# Antibody Fv mutations against Maturase K

The target is Maturase K from Bacillaceae, in a sequence that may represent a single domain. The site is a run of loop residues and flanking helices, joined by a segment near the N-terminus, and it mixes charged and hydrophobic side chains.

Target sequence: MSLQELSRFDVLQSQFKVDDLGIPPEKQKILDRLFHFLYEYTDLLYLSFIREEVLVQYLQYHAKNHFRILSFSEVVKDLKFFIWFLKNKKEINCVIDLDFSLLHINLWKEL

Starting Fv: VH: QVQLVQSGAEVKKPGASVKVSCKAFGYTFTSHAIHWVRQAPGQGLEWVGWINPRSGFTNYAQKFQGRVTMTRDTSISTAYMELSRLRSDDTAVYYCARRGLEGSALAIWGQGTMVTVSS VL: DIQMTQSPSSVSASVGDRVTIACRASESVGSFLNWYQQRPGKAPQLLIYAASNLQSGVPSRFSGSGSGTDFTLTINSLQPEDFATYYCQQFYRYPWTFGGGTKLEIK

Predicted structure:
């Protein structure tokens, strides 16, 4: 019996697990939300390929959700922590330069 | 072992719609996005969009927004692309494709479905 | 949208030659660029992913280089099966876009 191809779920999920996590429970909730979004609403397989557009899509996702369970400020907190996580826990050097004031006016308020 | 098998060629009149199918084999269908790429005769490749088979979420190139609909039936591991209000410049081979485990590129392609739009 | 410009649009070469194909992005795509080969009547096949990584099963005579806006595919010692059309593709930002293609023809 040939081994099954690794699932995208397992590959992506493993990248949210680090040997020395030390992540507080509230920050773990942020990572859980980001994992769910990336898995369900992007085609991403590796965090090293995160781009600024993917983070903008996270904001769009929450803006378009008619329940708006998270506020704009909460979504910004999610993204700021995730960018920190990518740089500091995953050592991923992505060029990310988000203007949250502009995103608030031009994207969040327009949806 | 991983394979995408597409439906057969279609001939359509302008104004009609076409629905192309893409059946997945050799992996868990809901685990990977299905992309659609087209190629007009003698021309280059053009990305149409993708669907996440688990969630049904789609992302379309703006050029096709409003005319393309991507769906799937997870019970038969099949993705679909429907293009409406066809015109002659929609004549192309339509490919479905999937990302490989290298994580960046479309490594697995269907054989293509020729769609011809003529009066 | 990020425009991808390939040059040349076609090139004639002989078996054994070295060929280089250029791809330029209208804005930086980092290393988020792939190269595909397409033989007549066939689906594209992946050659190089993320600018410089050789796909499994692709001969080592193929190589990719570049970052930012300027990328190069190099084929060393052309073989008969290499006569095909080559496409670059950025995956930095949606919509994903391809170059116009470079047709490699036998001289």
């Amino acid at each position: 019996m040939s081994l099954q191809e690794l699932s995208r779920f397992d590959v992506l999920q493993s990248q949210f697990k680090v040997d020395d996590l030390g992540i507080p429970p509230e920050k773990q909730k942020i990572l859980d939300r980001l994992f769910h979004f990336l898995y369900e609403y992007t085609d991403l397989l590796y965090l090293s390929f995160i781009r600024e557009e993917v983070l903008v899509q996270y904001l769009q996702y929450h803006a378009k959700n008619h329940f708006r369970i998270l506020s704009f400020s909460e979504v910004v907190k999610d993204l700021k922590f995730f960018i920190w996580f990518l740089k500091n826990k995953k050592e991923i050097n992505c060029v990310i330069d988000l203007d949250f004031s502009l995103l608030h006016i031009n994207l969040w308020k327009e949806l | 072992q991983v394979q995408l098998v597409q439906s057969g060629a279609e001939v359509k009149k302008p104004g009609a719609s076409v629905k192309v199918s893409c059946k997945a084999f050799g992996y868990t269908f809901t685990s990977h996005a299905i992309h659609w790429v087209r190629q007009a005769p003698g021309q280059g490749l053009e990305w149409v969009g993708w669907i996440n088979p688990r969630s049904g979420f789609t992302n379309y190139a703006q050029k096709f927004q409003g005319r393309v609909t991507m769906t799937r039936d997870t019970s038969i591991s099949t993705a679909y692309m429907e293009l409406s209000r066809l015109r002659s410049d929609d004549t192309a081979v339509y490919y479905c494709a999937r990302r490989g485990l290298e994580g960046s590129a479309l490594a697995i392609w269907g054989q293509g479905t020729m769609v011809t739009v003529s009066s | 949208d990020i425009q991808m410009t390939q040059s040349p649009s076609s090139v004639s070469a002989s078996v054994g030659d070295r060929v280089t194909i250029a791809c330029r992005a209208s804005e930086s795509v980092g290393s988020f660029l792939n190269w595909y080969q397409q033989r007549p009547g066939k689906a594209p096949q992946l050659l190089i992913y993320a600018a410089s990584n050789l796909q499994s099963g692709v001969p080592s005579r193929f190589s990719g280089s570049g970052s930012g806006t300027d990328f190069t595919l190099t084929i060393n010692s052309l073989q008969p099966e290499d006569f095909a059309t080559y496409y670059c593709q950025q995956f930095y930002r949606y919509p994903w876009t391809f170059g116009g293609g470079t047709k490699l023809e036998i001289k």

All structures and binding outcomes here come from computation, and none has been measured. Numbering is sequential along each chain and follows no antibody scheme. Binder residues are labelled heavy or light.

In the starting model, heavy His35, heavy Arg99 and light Tyr94 converge on target Asp43. CDR-H2 covers target Tyr39 to Thr42, while the light chain meets target Phe49, Arg51 and Glu53. Each round mutates the current lead, initially this design.

## Round 1: heavy Phe57Leu

In the heavy Phe57Leu variant, binding is predicted to be far weaker than in the current lead. The original CDR-H2 phenylalanine rests against target Tyr41, and with leucine the complex cannot be placed reliably. A flat aromatic ring may suit that tyrosine better than a smaller, branched side chain.

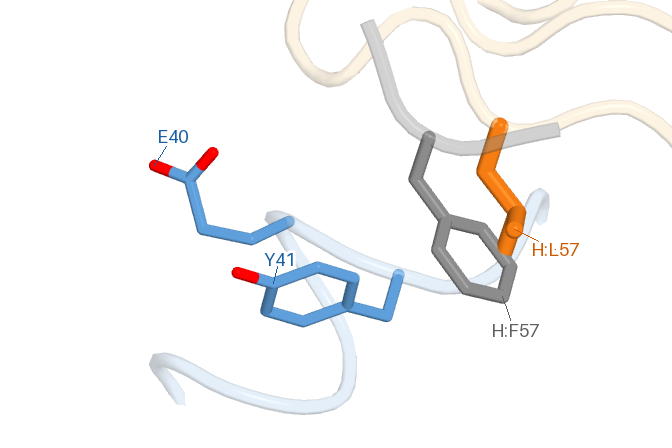
Heavy Phe57Leu beside target Glu40 and Tyr41, with the old side chain gray, the new one orange and target residues blue. In every panel, a dashed line is a polar contact in that particular model; the description keeps to bonds found in a majority of the models.

## Round 2: heavy Ser104Glu

Against the target, the heavy Ser104Glu form is predicted to perform better than the current lead. Serine at this CDR-H3 position touches target Phe49. Glutamate keeps that contact, reaches target Leu44 and Leu45, and hydrogen-bonds to the backbone of target Leu45 and Tyr46. Its length probably brings the carboxylate to backbone amides that serine cannot reach.

Target Asp43 gains a hydrogen bond from the backbone of heavy Ala33 but loses its bond to light Tyr94. The mutation is carried forward.

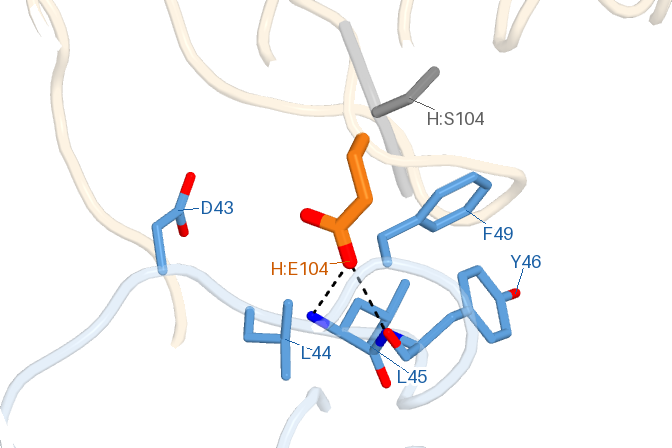
Heavy Ser104Glu with target Asp43, Leu44, Leu45, Tyr46 and Phe49.

## Round 3: heavy Leu101Tyr

The heavy Leu101Tyr mutant is classed as strongly affinity-reducing in the prediction. In the current lead, this CDR-H3 leucine hydrogen-bonds through its backbone to target Tyr46. Tyrosine could in principle do the same, so its bulk may be the problem, but the variant gives no dependable structure to check. Leucine stays.

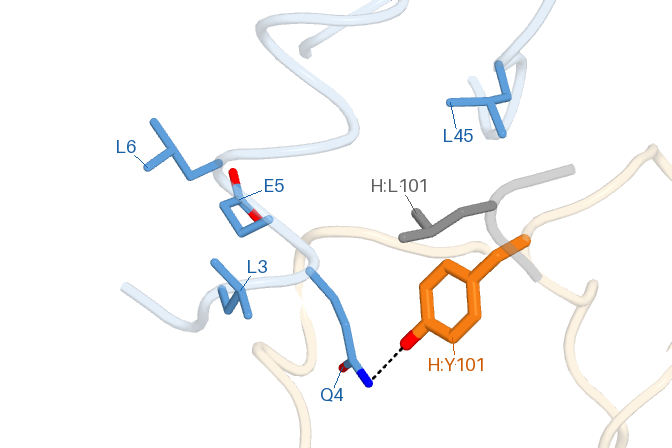
Heavy Leu101Tyr near target Leu3, Gln4, Glu5, Leu6 and Leu45.

## Round 4: heavy Gly100Trp

With heavy Gly100Trp, modelled binding is weaker than in the current lead. The CDR-H3 glycine only grazes target Leu45, whereas tryptophan lies against target Glu5. However, heavy Arg99 now sits near the similarly charged target Arg8, heavy Asn52 loses its bond to the target Thr42 backbone, and heavy Arg54 stops leaning on target Glu40. Accommodating the large ring seems to cost more than its contact returns, and glycine is retained.

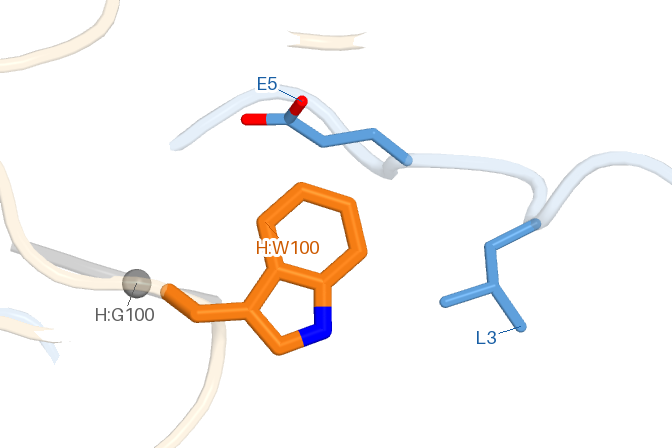
Heavy Gly100Trp with target Leu3 and Glu5.

## Round 5: heavy Gly103Ile and light Tyr94His

The form carrying heavy Gly103Ile and light Tyr94His is expected to perform far worse than the current lead. Heavy Gly103 skims target Leu45 and Tyr46, while light Tyr94 rests on target Glu53 and bonds to it through its own backbone. The variant's placement is uncertain. Isoleucine could crowd CDR-H3, or histidine could fit poorly in CDR-L3, but the effects cannot be separated. Neither is kept.

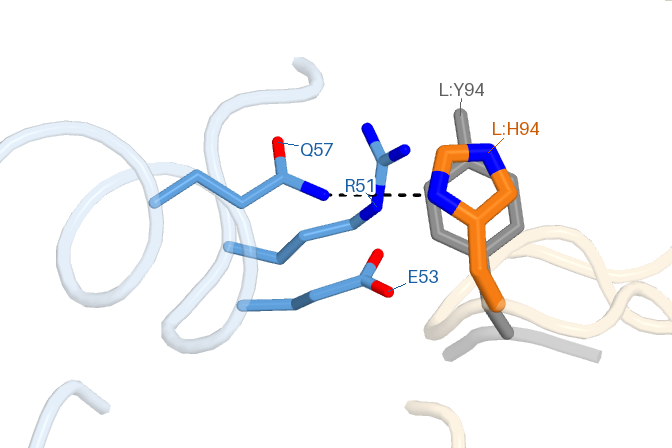
Light Tyr94His with target Arg51, Glu53 and Gln57.

## Round 6: heavy Ala33Gly and light Tyr94Thr

Together, heavy Ala33Gly and light Tyr94Thr are predicted to be strongly affinity-enhancing. In CDR-H1, glycine gives up alanine's packing against target Asp43 but preserves the backbone hydrogen bond. In CDR-L3, threonine retains tyrosine's contacts with target Glu53 and adds a side-chain hydrogen bond, a natural pairing of hydroxyl and carboxylate.

Heavy Trp50 gains contact with target Tyr41 and Asp43, and heavy Tyr27 with target Glu5, although some other CDR-H2 contacts lapse. The smaller residues may let the surfaces settle closer. Neither mutation can be credited alone, and both enter the current lead.

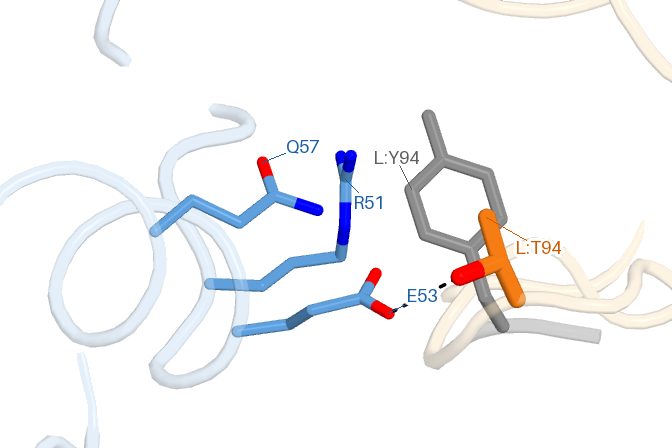
Light Tyr94Thr with target Arg51, Glu53 and Gln57.

## Round 7: heavy Gly33His

In the heavy Gly33His variant, the computed hold on the target is far weaker than in the current lead. Glycine offers only its backbone bond to target Asp43, whereas histidine touches and hydrogen-bonds to target Thr42 and Asp43. Meanwhile, heavy Tyr27 leaves target Glu5, and heavy Ser55 loses its bond to the target Glu40 backbone. Despite the richer local contacts, bulk here probably disturbs the surrounding fit. Glycine stays.

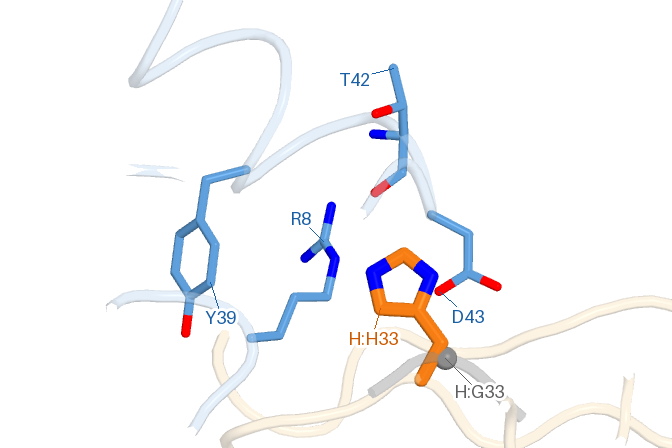
Heavy Gly33His among target Arg8, Tyr39, Thr42 and Asp43.

## Round 8: light Tyr92Arg

The light Tyr92Arg form is predicted to perform on a par with the current lead. The CDR-L3 tyrosine lies against target Arg51 and bonds to it through the binder backbone, while arginine merely brushes target Arg51, Glu52 and Glu53. New contacts may compensate, since light Phe91 meets target Arg51 and heavy Asn52 bonds to the target Thr42 backbone. The mutation is not adopted.

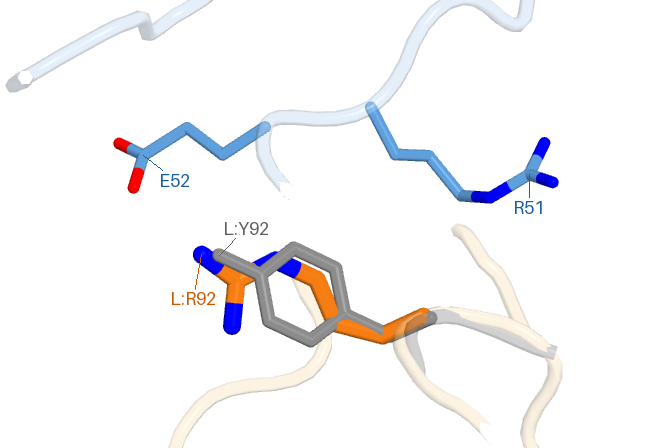
Light Tyr92Arg beside target Arg51 and Glu52.

## Round 9: heavy Thr30Val and heavy Arg99Glu

Prediction classes the heavy Thr30Val and heavy Arg99Glu mutant as sharply affinity-reducing. Heavy Thr30 has only glancing contact with target Tyr39, but heavy Arg99 sits against target Asp43 and Leu45. No trustworthy arrangement emerges for the variant. Repulsion between the new glutamate and target Asp43 is a plausible cause, though valine may contribute. Both mutations are dropped.

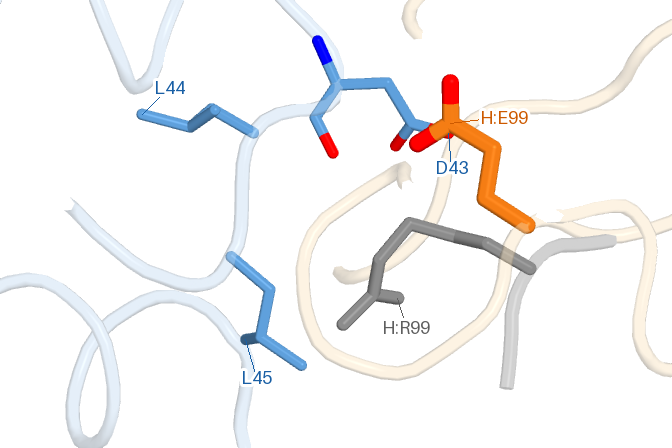
Heavy Arg99Glu, overlaid on the earlier design's pose, with target Asp43, Leu44 and Leu45.

## Round 10: heavy Asn52Ser and heavy Leu101Asp

With heavy Asn52Ser and heavy Leu101Asp, predicted binding is weaker than in the current lead. Asparagine bonds to the backbone of target Tyr39 and Glu40, and the shorter serine reaches only the latter. Aspartate keeps leucine's backbone bond to target Tyr46 but loses its contact with target Glu5. That glutamate also loses its salt bridge to heavy Arg98, which suggests that it tolerates a nearby acid poorly. Either mutation could contribute, and neither is retained.

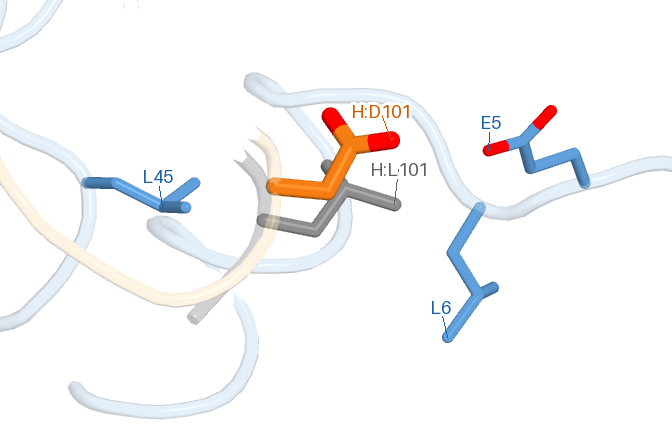
Heavy Leu101Asp with target Glu5, Leu6 and Leu45.

## Round 11: heavy Trp50Met and heavy Phe57Glu

The form with heavy Trp50Met and heavy Phe57Glu is computed to perform far worse than the current lead. The tryptophan covers target Tyr41, Thr42 and Asp43, and the phenylalanine also meets target Tyr41. How the variant would sit is unresolved. Removing both rings probably strips CDR-H2 of a broad packing surface, while adding an acid near target Glu40. The rings stay.

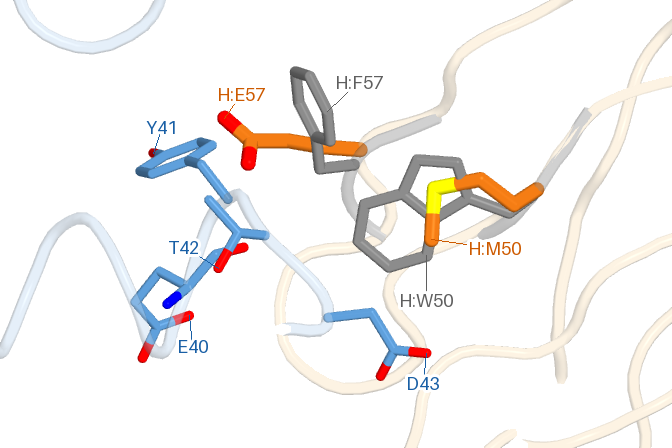
Heavy Trp50Met and Phe57Glu, overlaid on the earlier design's pose, with target Glu40 through Asp43.

## Round 12: heavy Phe57Leu

On the updated background, heavy Phe57Leu is predicted to be affinity-reducing. This time leucine is modelled against target Tyr41, as phenylalanine is. However, heavy Trp50 loses contact with that tyrosine, heavy Asn52 with the target Tyr39 backbone, and heavy Tyr27 with target Glu5. Taken with round 1, this suggests that the ring also helps seat its neighbours. Phenylalanine remains.

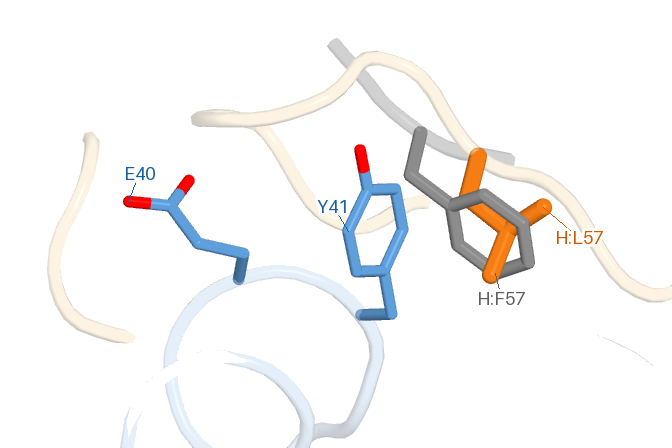
Heavy Phe57Leu with target Glu40 and Tyr41.

## Round 13: heavy Glu104Ile and light Phe32Met

In the heavy Glu104Ile and light Phe32Met variant, binding is expected to be far weaker than in the current lead. Isoleucine still touches target Phe49, but gives up target Leu44 and the bonds to the backbone of target Leu45 and Tyr46. Methionine preserves the CDR-L1 contacts with target Phe49 and Arg51, although light Phe91 and Tyr92 lose interactions with that arginine. The missing carboxylate is an explanation consistent with round 2, but it is not isolated here. Neither mutation is kept.

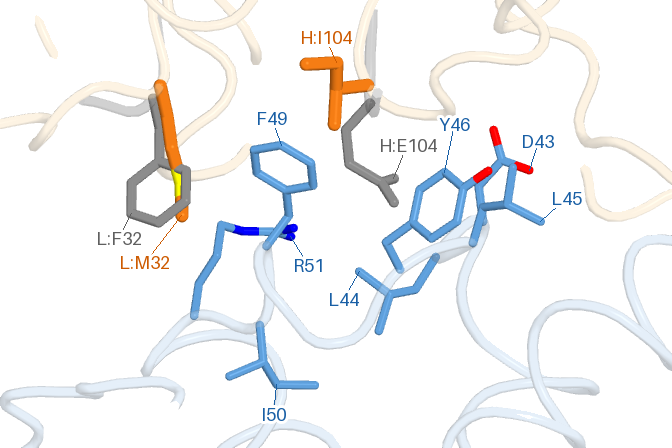
Heavy Glu104Ile and light Phe32Met with target Asp43 through Tyr46 and Phe49 through Arg51.

## Round 14: heavy Ser31Asp and light Gly30Arg

Against the target, the form with heavy Ser31Asp and light Gly30Arg is predicted to outperform the current lead. The CDR-H1 serine scarcely meets target Ser7 and Arg8. Aspartate settles against both and hydrogen-bonds to target Tyr39 and the backbone of target Arg8 and Phe9.

In CDR-L1, glycine has no consistent partner, whereas arginine forms a salt bridge with target Glu52 and lies against target Val95, bonding to its backbone. Each mutation appears to extend an edge of the interface with complementary charge, though their shares are unknown. Both are carried forward.

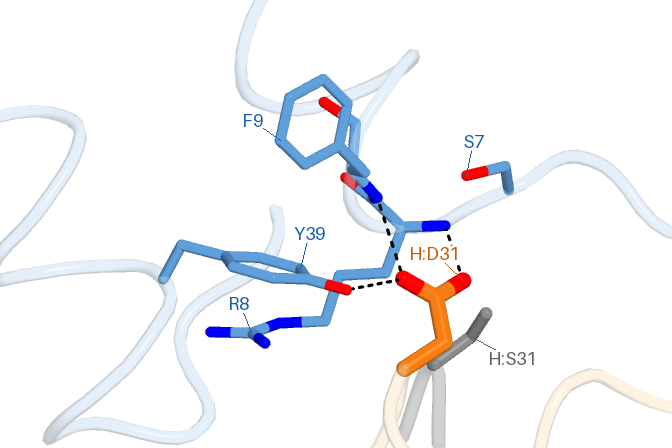
Heavy Ser31Asp with target Ser7, Arg8, Phe9 and Tyr39.

## Round 15: heavy His35Glu and light Phe32Trp

The heavy His35Glu and light Phe32Trp mutant is computed to be strongly affinity-reducing. The histidine hydrogen-bonds to target Asp43, and the phenylalanine rests on target Phe49 and Arg51. The variant yields no reliable binding geometry. Glutamate may repel the target aspartate, and tryptophan may be too large for its space. The current lead is unchanged.

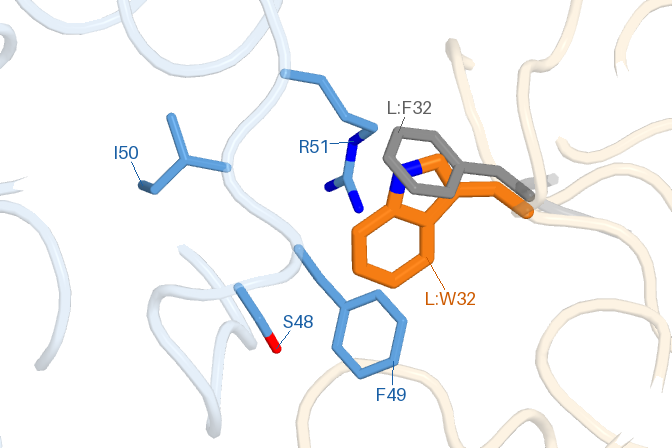
Light Phe32Trp, overlaid on the earlier design's pose, with target Ser48 through Arg51.

## The resulting design

The best design combines heavy Ser31Asp, Ala33Gly and Ser104Glu with light Gly30Arg and Tyr94Thr. It is predicted to bind far better than the start, and its interface is modelled with confidence.

Final Fv: VH: QVQLVQSGAEVKKPGASVKVSCKAFGYTFTDHGIHWVRQAPGQGLEWVGWINPRSGFTNYAQKFQGRVTMTRDTSISTAYMELSRLRSDDTAVYYCARRGLEGEALAIWGQGTMVTVSS VL: DIQMTQSPSSVSASVGDRVTIACRASESVRSFLNWYQQRPGKAPQLLIYAASNLQSGVPSRFSGSGSGTDFTLTINSLQPEDFATYYCQQFYRTPWTFGGGTKLEIK

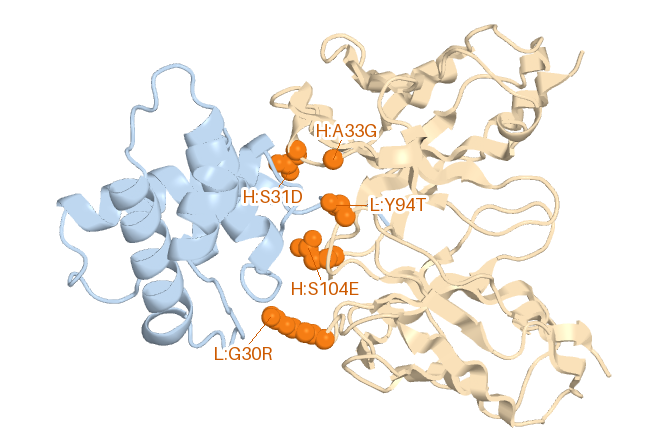
The whole final complex, with the target pale blue, the binder pale orange and side chains that differ from the start as orange spheres.

## What this target wants from a binder

Around target Asp43, the predictions favor hydrogen-bond donors at heavy His35 and Arg99, with a minimal residue at heavy 33. They favor aromatic rings at heavy 50 and 57 against target Tyr41, and glutamate at heavy 104 to reach the backbone around target Leu45. Heavy Asn52 bonds along the target backbone, while light Phe32 and Phe91 cover target Phe49.

At the edges, the favored residues are aspartate at heavy 31 near target Arg8, arginine at light 30 for target Glu52, and threonine at light 94 for target Glu53. Each is supported only as part of a pair. Light 92 accepts tyrosine or arginine.

The predictions argue against added bulk at heavy 33, 100 and 101, and against leucine at heavy 57. Less directly, paired mutations warn against acids at heavy 35, 57, 99 and 101, all near target carboxylates. A side chain's new contacts do not ensure better predicted binding, so they should be weighed against what its neighbours lose.